# Designing a minibinder for a Bacillus EndoU domain

A binder for this site has to cover a chemically mixed surface, where aromatic rings and aliphatic side chains lie among polar groups and exposed backbone. Burying nonpolar surface is favorable, but burying a polar group without a hydrogen-bond partner has a cost.

The target is an EndoU domain-containing protein from Bacillus, and the binder is a helical protein of 87 residues. All structures and effects described here come from computational prediction of the interface, and none is measured.

Target sequence: MECTPIVRHIINNWGAFFPKDWNRVQVVDSIKEAYTNRVQIAPNKYVGQTSSGFKVEMIIENGEITTAYPKYTRR

Starting binder: SIIADLEKLLEAAKGKPLAADIVQNHIDGAKDFRDDPEMQRKIGMFALGALASLLKDEALMAANEEAMNGGSMSELFKKVYDRLKNQ

Predicted structure:
């Protein structure tokens, strides 16, 4: 996963969402884990499971991540 | 309210399945936190940021980061809404 301006923005967005309980290393590691374990669920859309218990949805276009966000599934 | 704002974004995202899915996902999240206005605000802000990067819009991404640092969420919302509607 390349560190592009979009990837940096994604990481910053995630960092602002997880305040005191997570540091930025945990955020980056979780996104990398989800990216590594990603499964395609629709055109351009992937989901990755993390060991932290979150699912991460990712939109990937032309081999580049354009956005990533937590999947809010309460069952 | 954040949920009402997100529902407006969902309407603007009609015909853009990836954007609509992002917005619906964050509506679902915000509803799980009906009694937590601060979490609702964070979820709404996250949705706006996720949309800014989906659209590959550097100005929106910068506006989102400014809003995260104490700027106006309402102004960011309007910019994202207009961008979706004019696509």

Each variant is made from the template, the best design so far, and replaces it only if its predicted affinity is higher.

## I22→F and M61→L

Binder I22, in helix 2, packs against target Y69, while M61, in helix 4, rests on target I6 and H9. Replacing them with phenylalanine and leucine is predicted to impair binding.

F22 still meets Y69, but L61 has no lasting contact, and binder M39 and K42 leave target F17. Branched leucine may lack methionine's reach, though either replacement could be responsible.

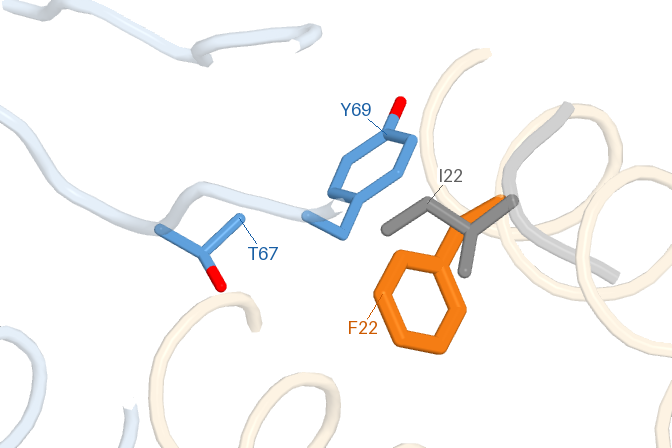
I22→F beside target T67 and Y69, with the old side chain gray, the new one orange and target residues blue. Each close-up shows one of several predicted models, with close polar atoms joined by dashes; some don't hold up in repeat predictions, and the text doesn't count them.

## I43→Q

I43, in binder helix 3, lies against target F17 and Y72. With glutamine here, predicted affinity is about the same.

Q43 only grazes Y72, and binder N25 loses its hydrogen bonds to the target backbone. Binder D32 and F33 gain contacts with target R74, which may compensate. The starting design remains the template.

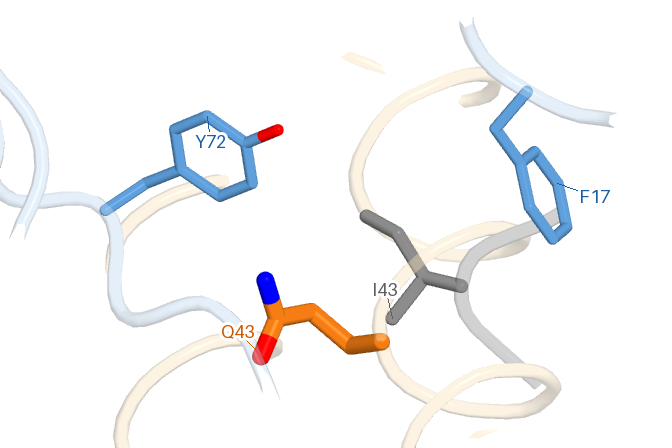
I43→Q with target F17 and Y72.

## F46→M

F46, in helix 3, sits among target N13, W14, F17, Y69 and P70, with a backbone hydrogen bond to N13. Methionine is predicted to improve binding, and this variant becomes the template.

M46 keeps all those contacts, and binder H26 gains a hydrogen bond to target Y72. A flexible nonpolar chain probably fits this largely aromatic pocket more easily than a rigid ring.

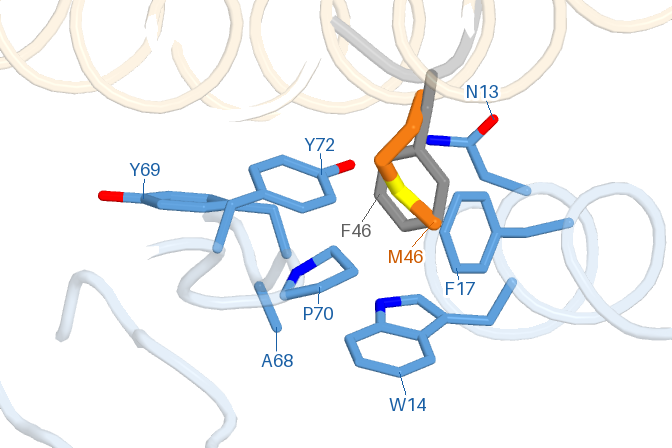
F46→M among target N13, W14, F17, Y69 and P70.

## K42→Y, G49→A and S53→R

Along helix 3, K42 touches target F17, G49 makes a backbone hydrogen bond to target H9, and S53 hydrogen-bonds to target T67 and the T66 backbone. Predicted affinity is lower with tyrosine, alanine and arginine in their places.

Y42 meets A16 instead, A49 loses the bond to H9, and R53 spreads over P5, I6, H9 and T67. Binder M46 also loses its backbone bond to N13. The added bulk may displace the helix.

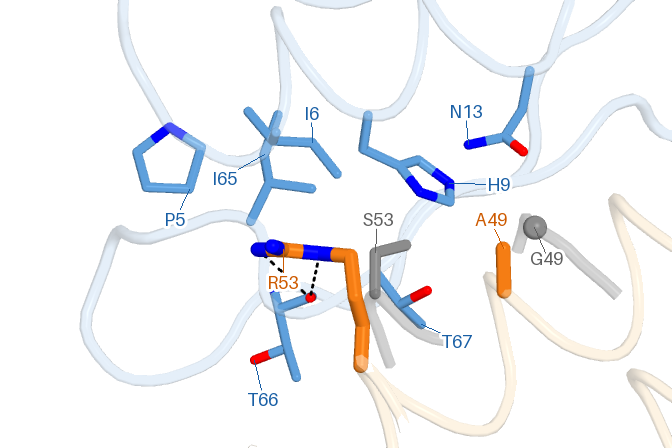
S53→R and G49→A near target I6, H9, N13, T66 and T67.

## K42→F

Binder K42, which lies against target F17, now changes alone, to phenylalanine. The replacement is predicted to impair binding.

F42 still touches F17, while binder S53 trades its hydrogen bonds to T66 and T67 for one to H9. Lysine may suit this spot because its chain can cover the target's ring while its charged tip stays in water.

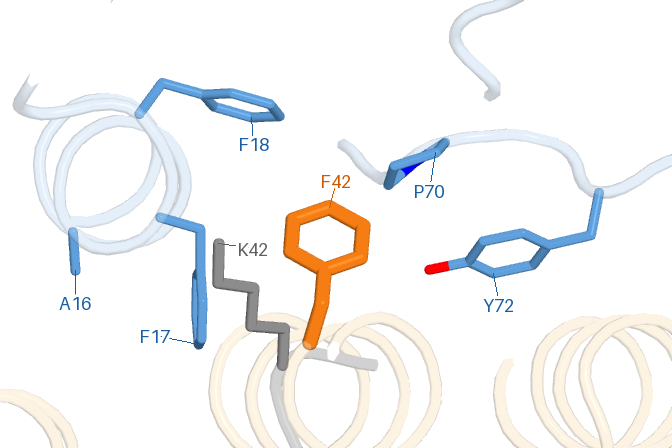
K42→F near target A16 and F17.

## S53→N

Binder S53 hydrogen-bonds to T67 and the T66 backbone on a target strand. Asparagine gives lower predicted affinity.

N53 touches T67 but bonds to the I6 backbone instead, and binder M46 loses its Y69 contact and N13 bond. The amide seems too long to stand in for the hydroxyl.

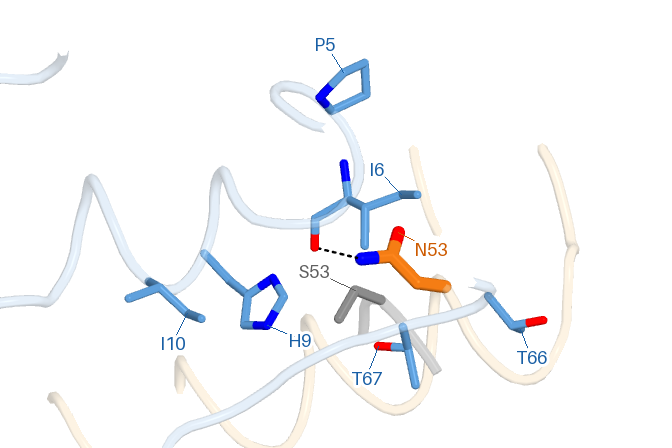
S53→N near target I6, T66 and T67.

## G29→Q, M39→W and N64→Y

G29, in helix 2, is just within reach of target Y72. M39, in helix 3, touches target F17, and N64, in helix 4, touches target H9. Together, glutamine, tryptophan and tyrosine are predicted to impair binding.

Q29 reaches K71 and bonds to the Y72 backbone, W39 spans F17 and Y72, and Y64 bonds to N13. Meanwhile binder N25 loses both backbone bonds, perhaps displaced by the larger residues around Y72.

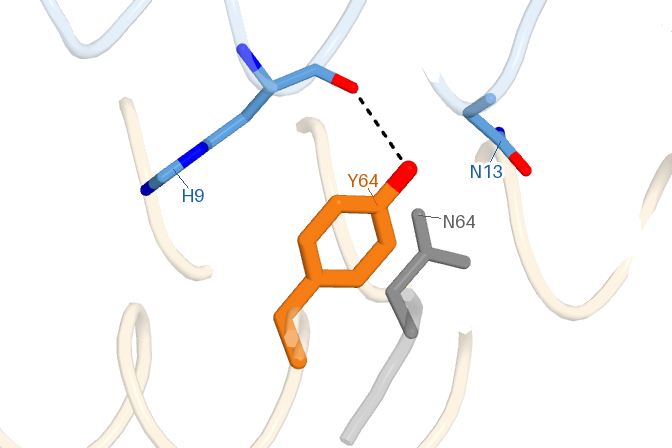
N64→Y with target H9 and N13.

## L18→M and L54→V

L18, in a binder loop, and L54, in helix 3, both cover target I59, and L54 also touches T67. With methionine and valine, predicted affinity is lower.

M18 keeps its contact, but V54 loses T67 and scarcely reaches I59. Shortening this side chain plausibly leaves a gap, although the two replacements are not separated.

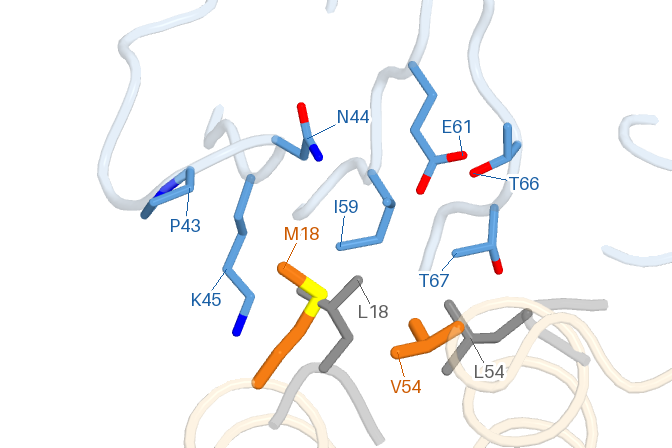
L18→M and L54→V near target K45, I59 and T67.

## L18→H and D32→N

Binder L18 rests on target I59, and D32, in helix 2, only brushes target Y72. Histidine and asparagine are predicted to improve binding, and both join the template.

H18 keeps the I59 contact, while N32 hydrogen-bonds to the T73 backbone and lies against R75. Unlike a carboxylate, an amide can donate a hydrogen bond and is less costly to remove from water. That may help here, but H18 could contribute too.

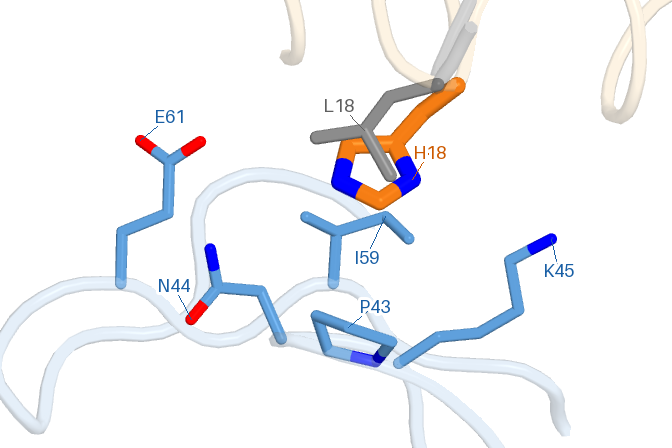
L18→H near target N44, K45 and I59.

## I22→T, D28→W and A50→L

Binder I22 and A50 both touch target Y69, and A50 makes a backbone hydrogen bond to T67. D28, in helix 2, skims target R74. Predicted affinity is much lower with threonine at 22, tryptophan at 28 and leucine at 50.

T22 nearly loses Y69, W28 lies on R74, and L50 reaches I10 but gives up the T67 bond. Less nonpolar cover on Y69 and crowding at position 50 are both plausible causes.

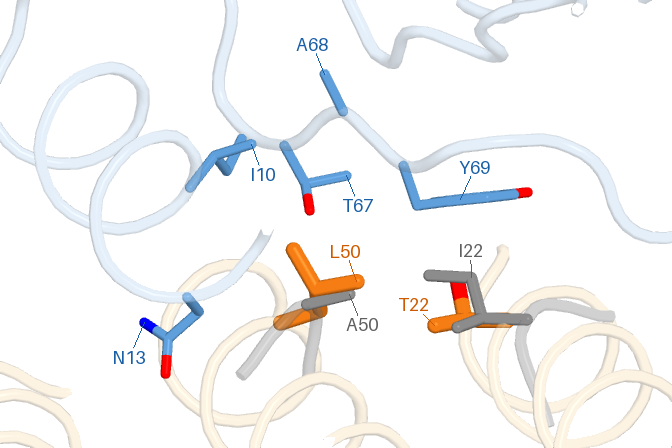
A50→L and I22→T near target I10, T67 and Y69.

## K78→R

K78, in binder helix 5, has no persistent target contact. Arginine leaves predicted affinity essentially unchanged and is not kept.

R78 is also off the interface. Distant S53 regains hydrogen bonds to T66 and T67, a reminder that modelled contacts can shift without changing the outcome.

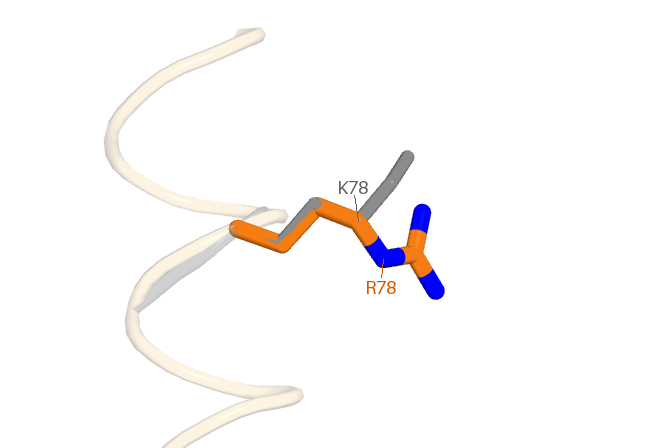
K78→R, with no target residue close enough to draw.

## G29→V and M46→Y

Binder G29 lies at the edge of target Y72, and M46 fills the pocket lined by W14, F17, Y69 and P70. Valine and tyrosine are predicted to impair binding severely.

V29 meets F17 and Y72, while binder N25 and H26 stop packing on Y72. Y46 bonds to the N13 and A16 backbone but loses W14, Y69 and P70. Since phenylalanine reaches all three, the added hydroxyl may be the difficulty, or V29 may hold the surfaces apart.

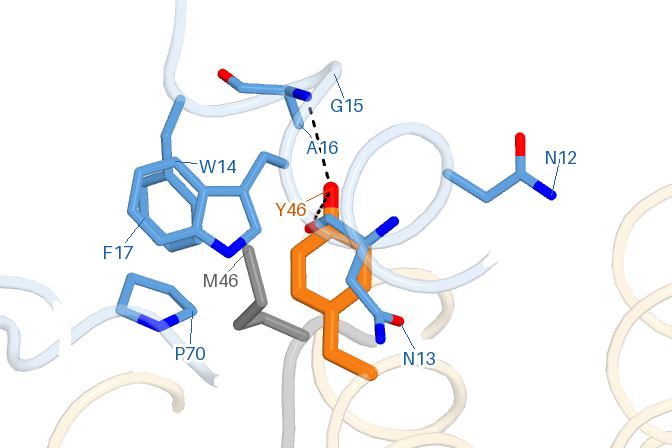
M46→Y near target N13, W14, A16 and F17.

## M46→K and S53→Y

Binder M46 occupies the same pocket, and S53 touches target T67. Lysine and tyrosine lower the predicted affinity.

K46 keeps W14 and F17 but loses Y69 and P70. Y53 extends over P5, I6, H9 and T67, and neighboring L54 leaves I59. A charge in a nonpolar pocket and a ring in place of serine could each be costly.

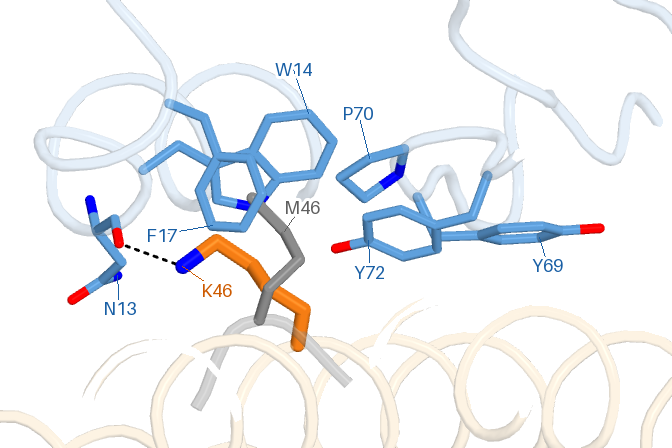
M46→K among target N13, W14, F17, Y69 and P70.

## K8→R

K8, in binder helix 1, makes no regular contact with the target. Predicted affinity is similar with arginine, so the template stands.

No contacts change, as expected for a conservative replacement away from the interface.

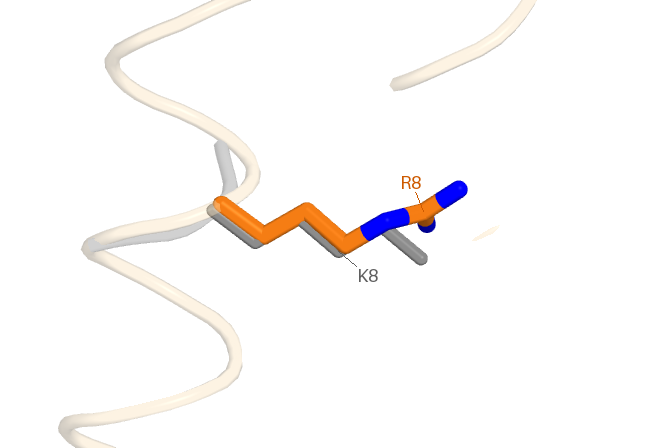
K8→R, with no target residue near enough to show.

## G44→A, K56→R and N64→H

G44, in helix 3, has no stable target contact. K56, in a binder loop, touches target I6 and T66 and forms a salt bridge with E61, while N64 grazes target N13. Alanine, arginine and histidine are predicted to improve binding, and all three are carried forward.

R56 keeps only the salt bridge. H64 packs against H9 and N13 and hydrogen-bonds to N13, a good use of a polar ring. A44 stays off the target but may stabilize its helix. Their individual contributions are unknown.

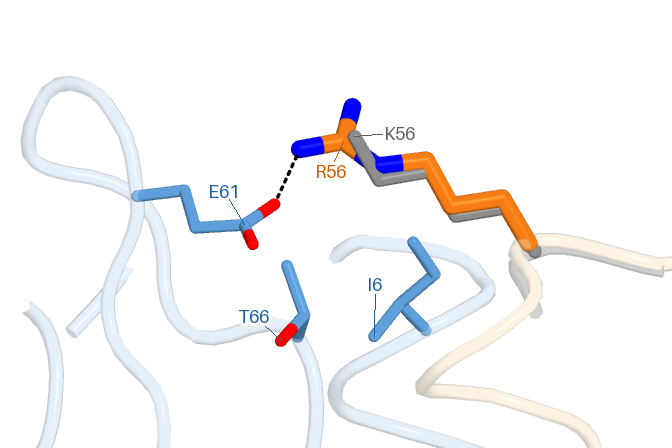
K56→R with target I6, E61 and T66.

## G49→L and S53→N

Binder G49 makes a backbone hydrogen bond to target H9, and S53 touches H9 and bonds to T66 and T67. With leucine and asparagine, predicted affinity is far lower.

L49 presses on H9 and N13, N53 touches I6 and T67, and their predecessors' hydrogen bonds are gone. Binder M46 also loses Y69. The loss exceeds that from S53→N alone on an earlier template, suggesting little room at position 49.

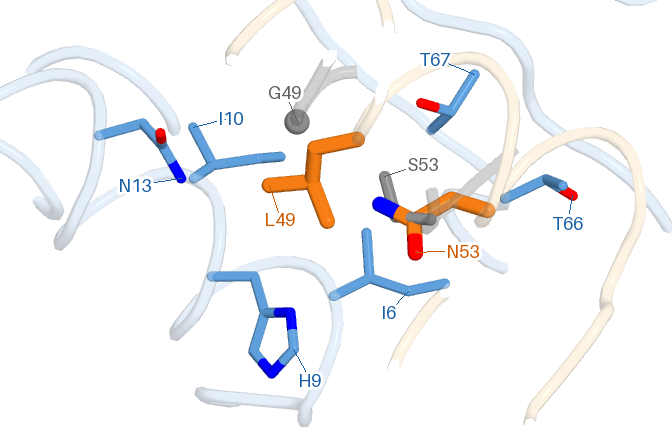
S53→N and G49→L near target H9, N13, T66 and T67.

## N25→I

N25, in binder helix 2, lies against target Y69 and Y72 and hydrogen-bonds to the backbone of P70 and Y72. Isoleucine is predicted to impair binding sharply.

I25 retains only Y69, and binder N32 loses its T73 bond. A hydrocarbon probably covers backbone groups that it cannot satisfy. The I43→Q variant tolerates losing the same N25 bonds, so the missing bonds alone may not explain the effect.

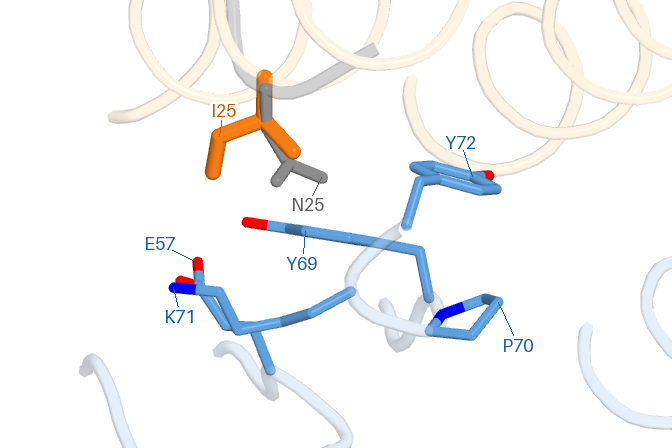
N25→I near target Y69, P70 and Y72.

## The resulting design

The best design carries L18→H, D32→N, G44→A, F46→M, K56→R and N64→H. Its modelled interface is confident, and its predicted affinity is much higher than that of the starting binder.

Final binder: SIIADLEKLLEAAKGKPHAADIVQNHIDGAKNFRDDPEMQRKIAMMALGALASLLRDEALMAAHEEAMNGGSMSELFKKVYDRLKNQ

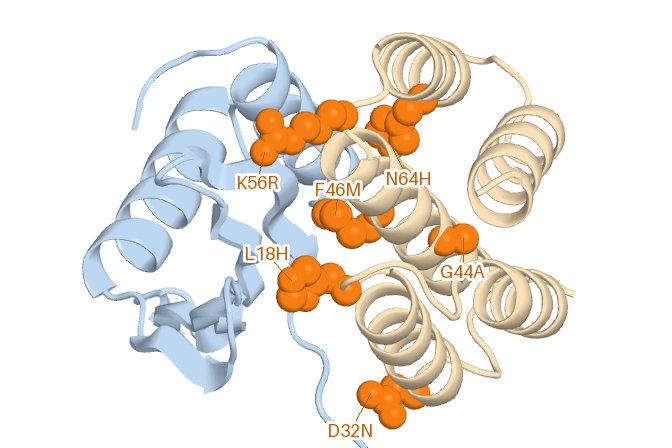
The final complex, with the target pale blue, the binder pale orange and the changed side chains as orange spheres.

## What this target wants from a binder

The clearest preferences come from single replacements. The predictions favor flexible, nonpolar methionine at binder position 46, in the pocket of target W14, F17, Y69 and P70. They favor asparagine at 25, facing the backbone of P70 and Y72, a small hydroxyl at 53 beside T66 and T67, and lysine over phenylalanine at 42.

Combined replacements give less certain guidance. They favor keeping positions 29, 49 and 50 small, with I22 covering target Y69, L54 covering I59, and M61 reaching I6 and H9. Around the rim, the preferred design uses polar H18, N32 and H64, with salt bridges from D21 to target K45 and from R56 to target E61.

The changes to avoid, by these predictions, are extra bulk where helix 3 meets the target, tyrosine or a charge at 46, and a hydrocarbon at 25. Larger side chains often add contacts of their own while the interface loses others nearby.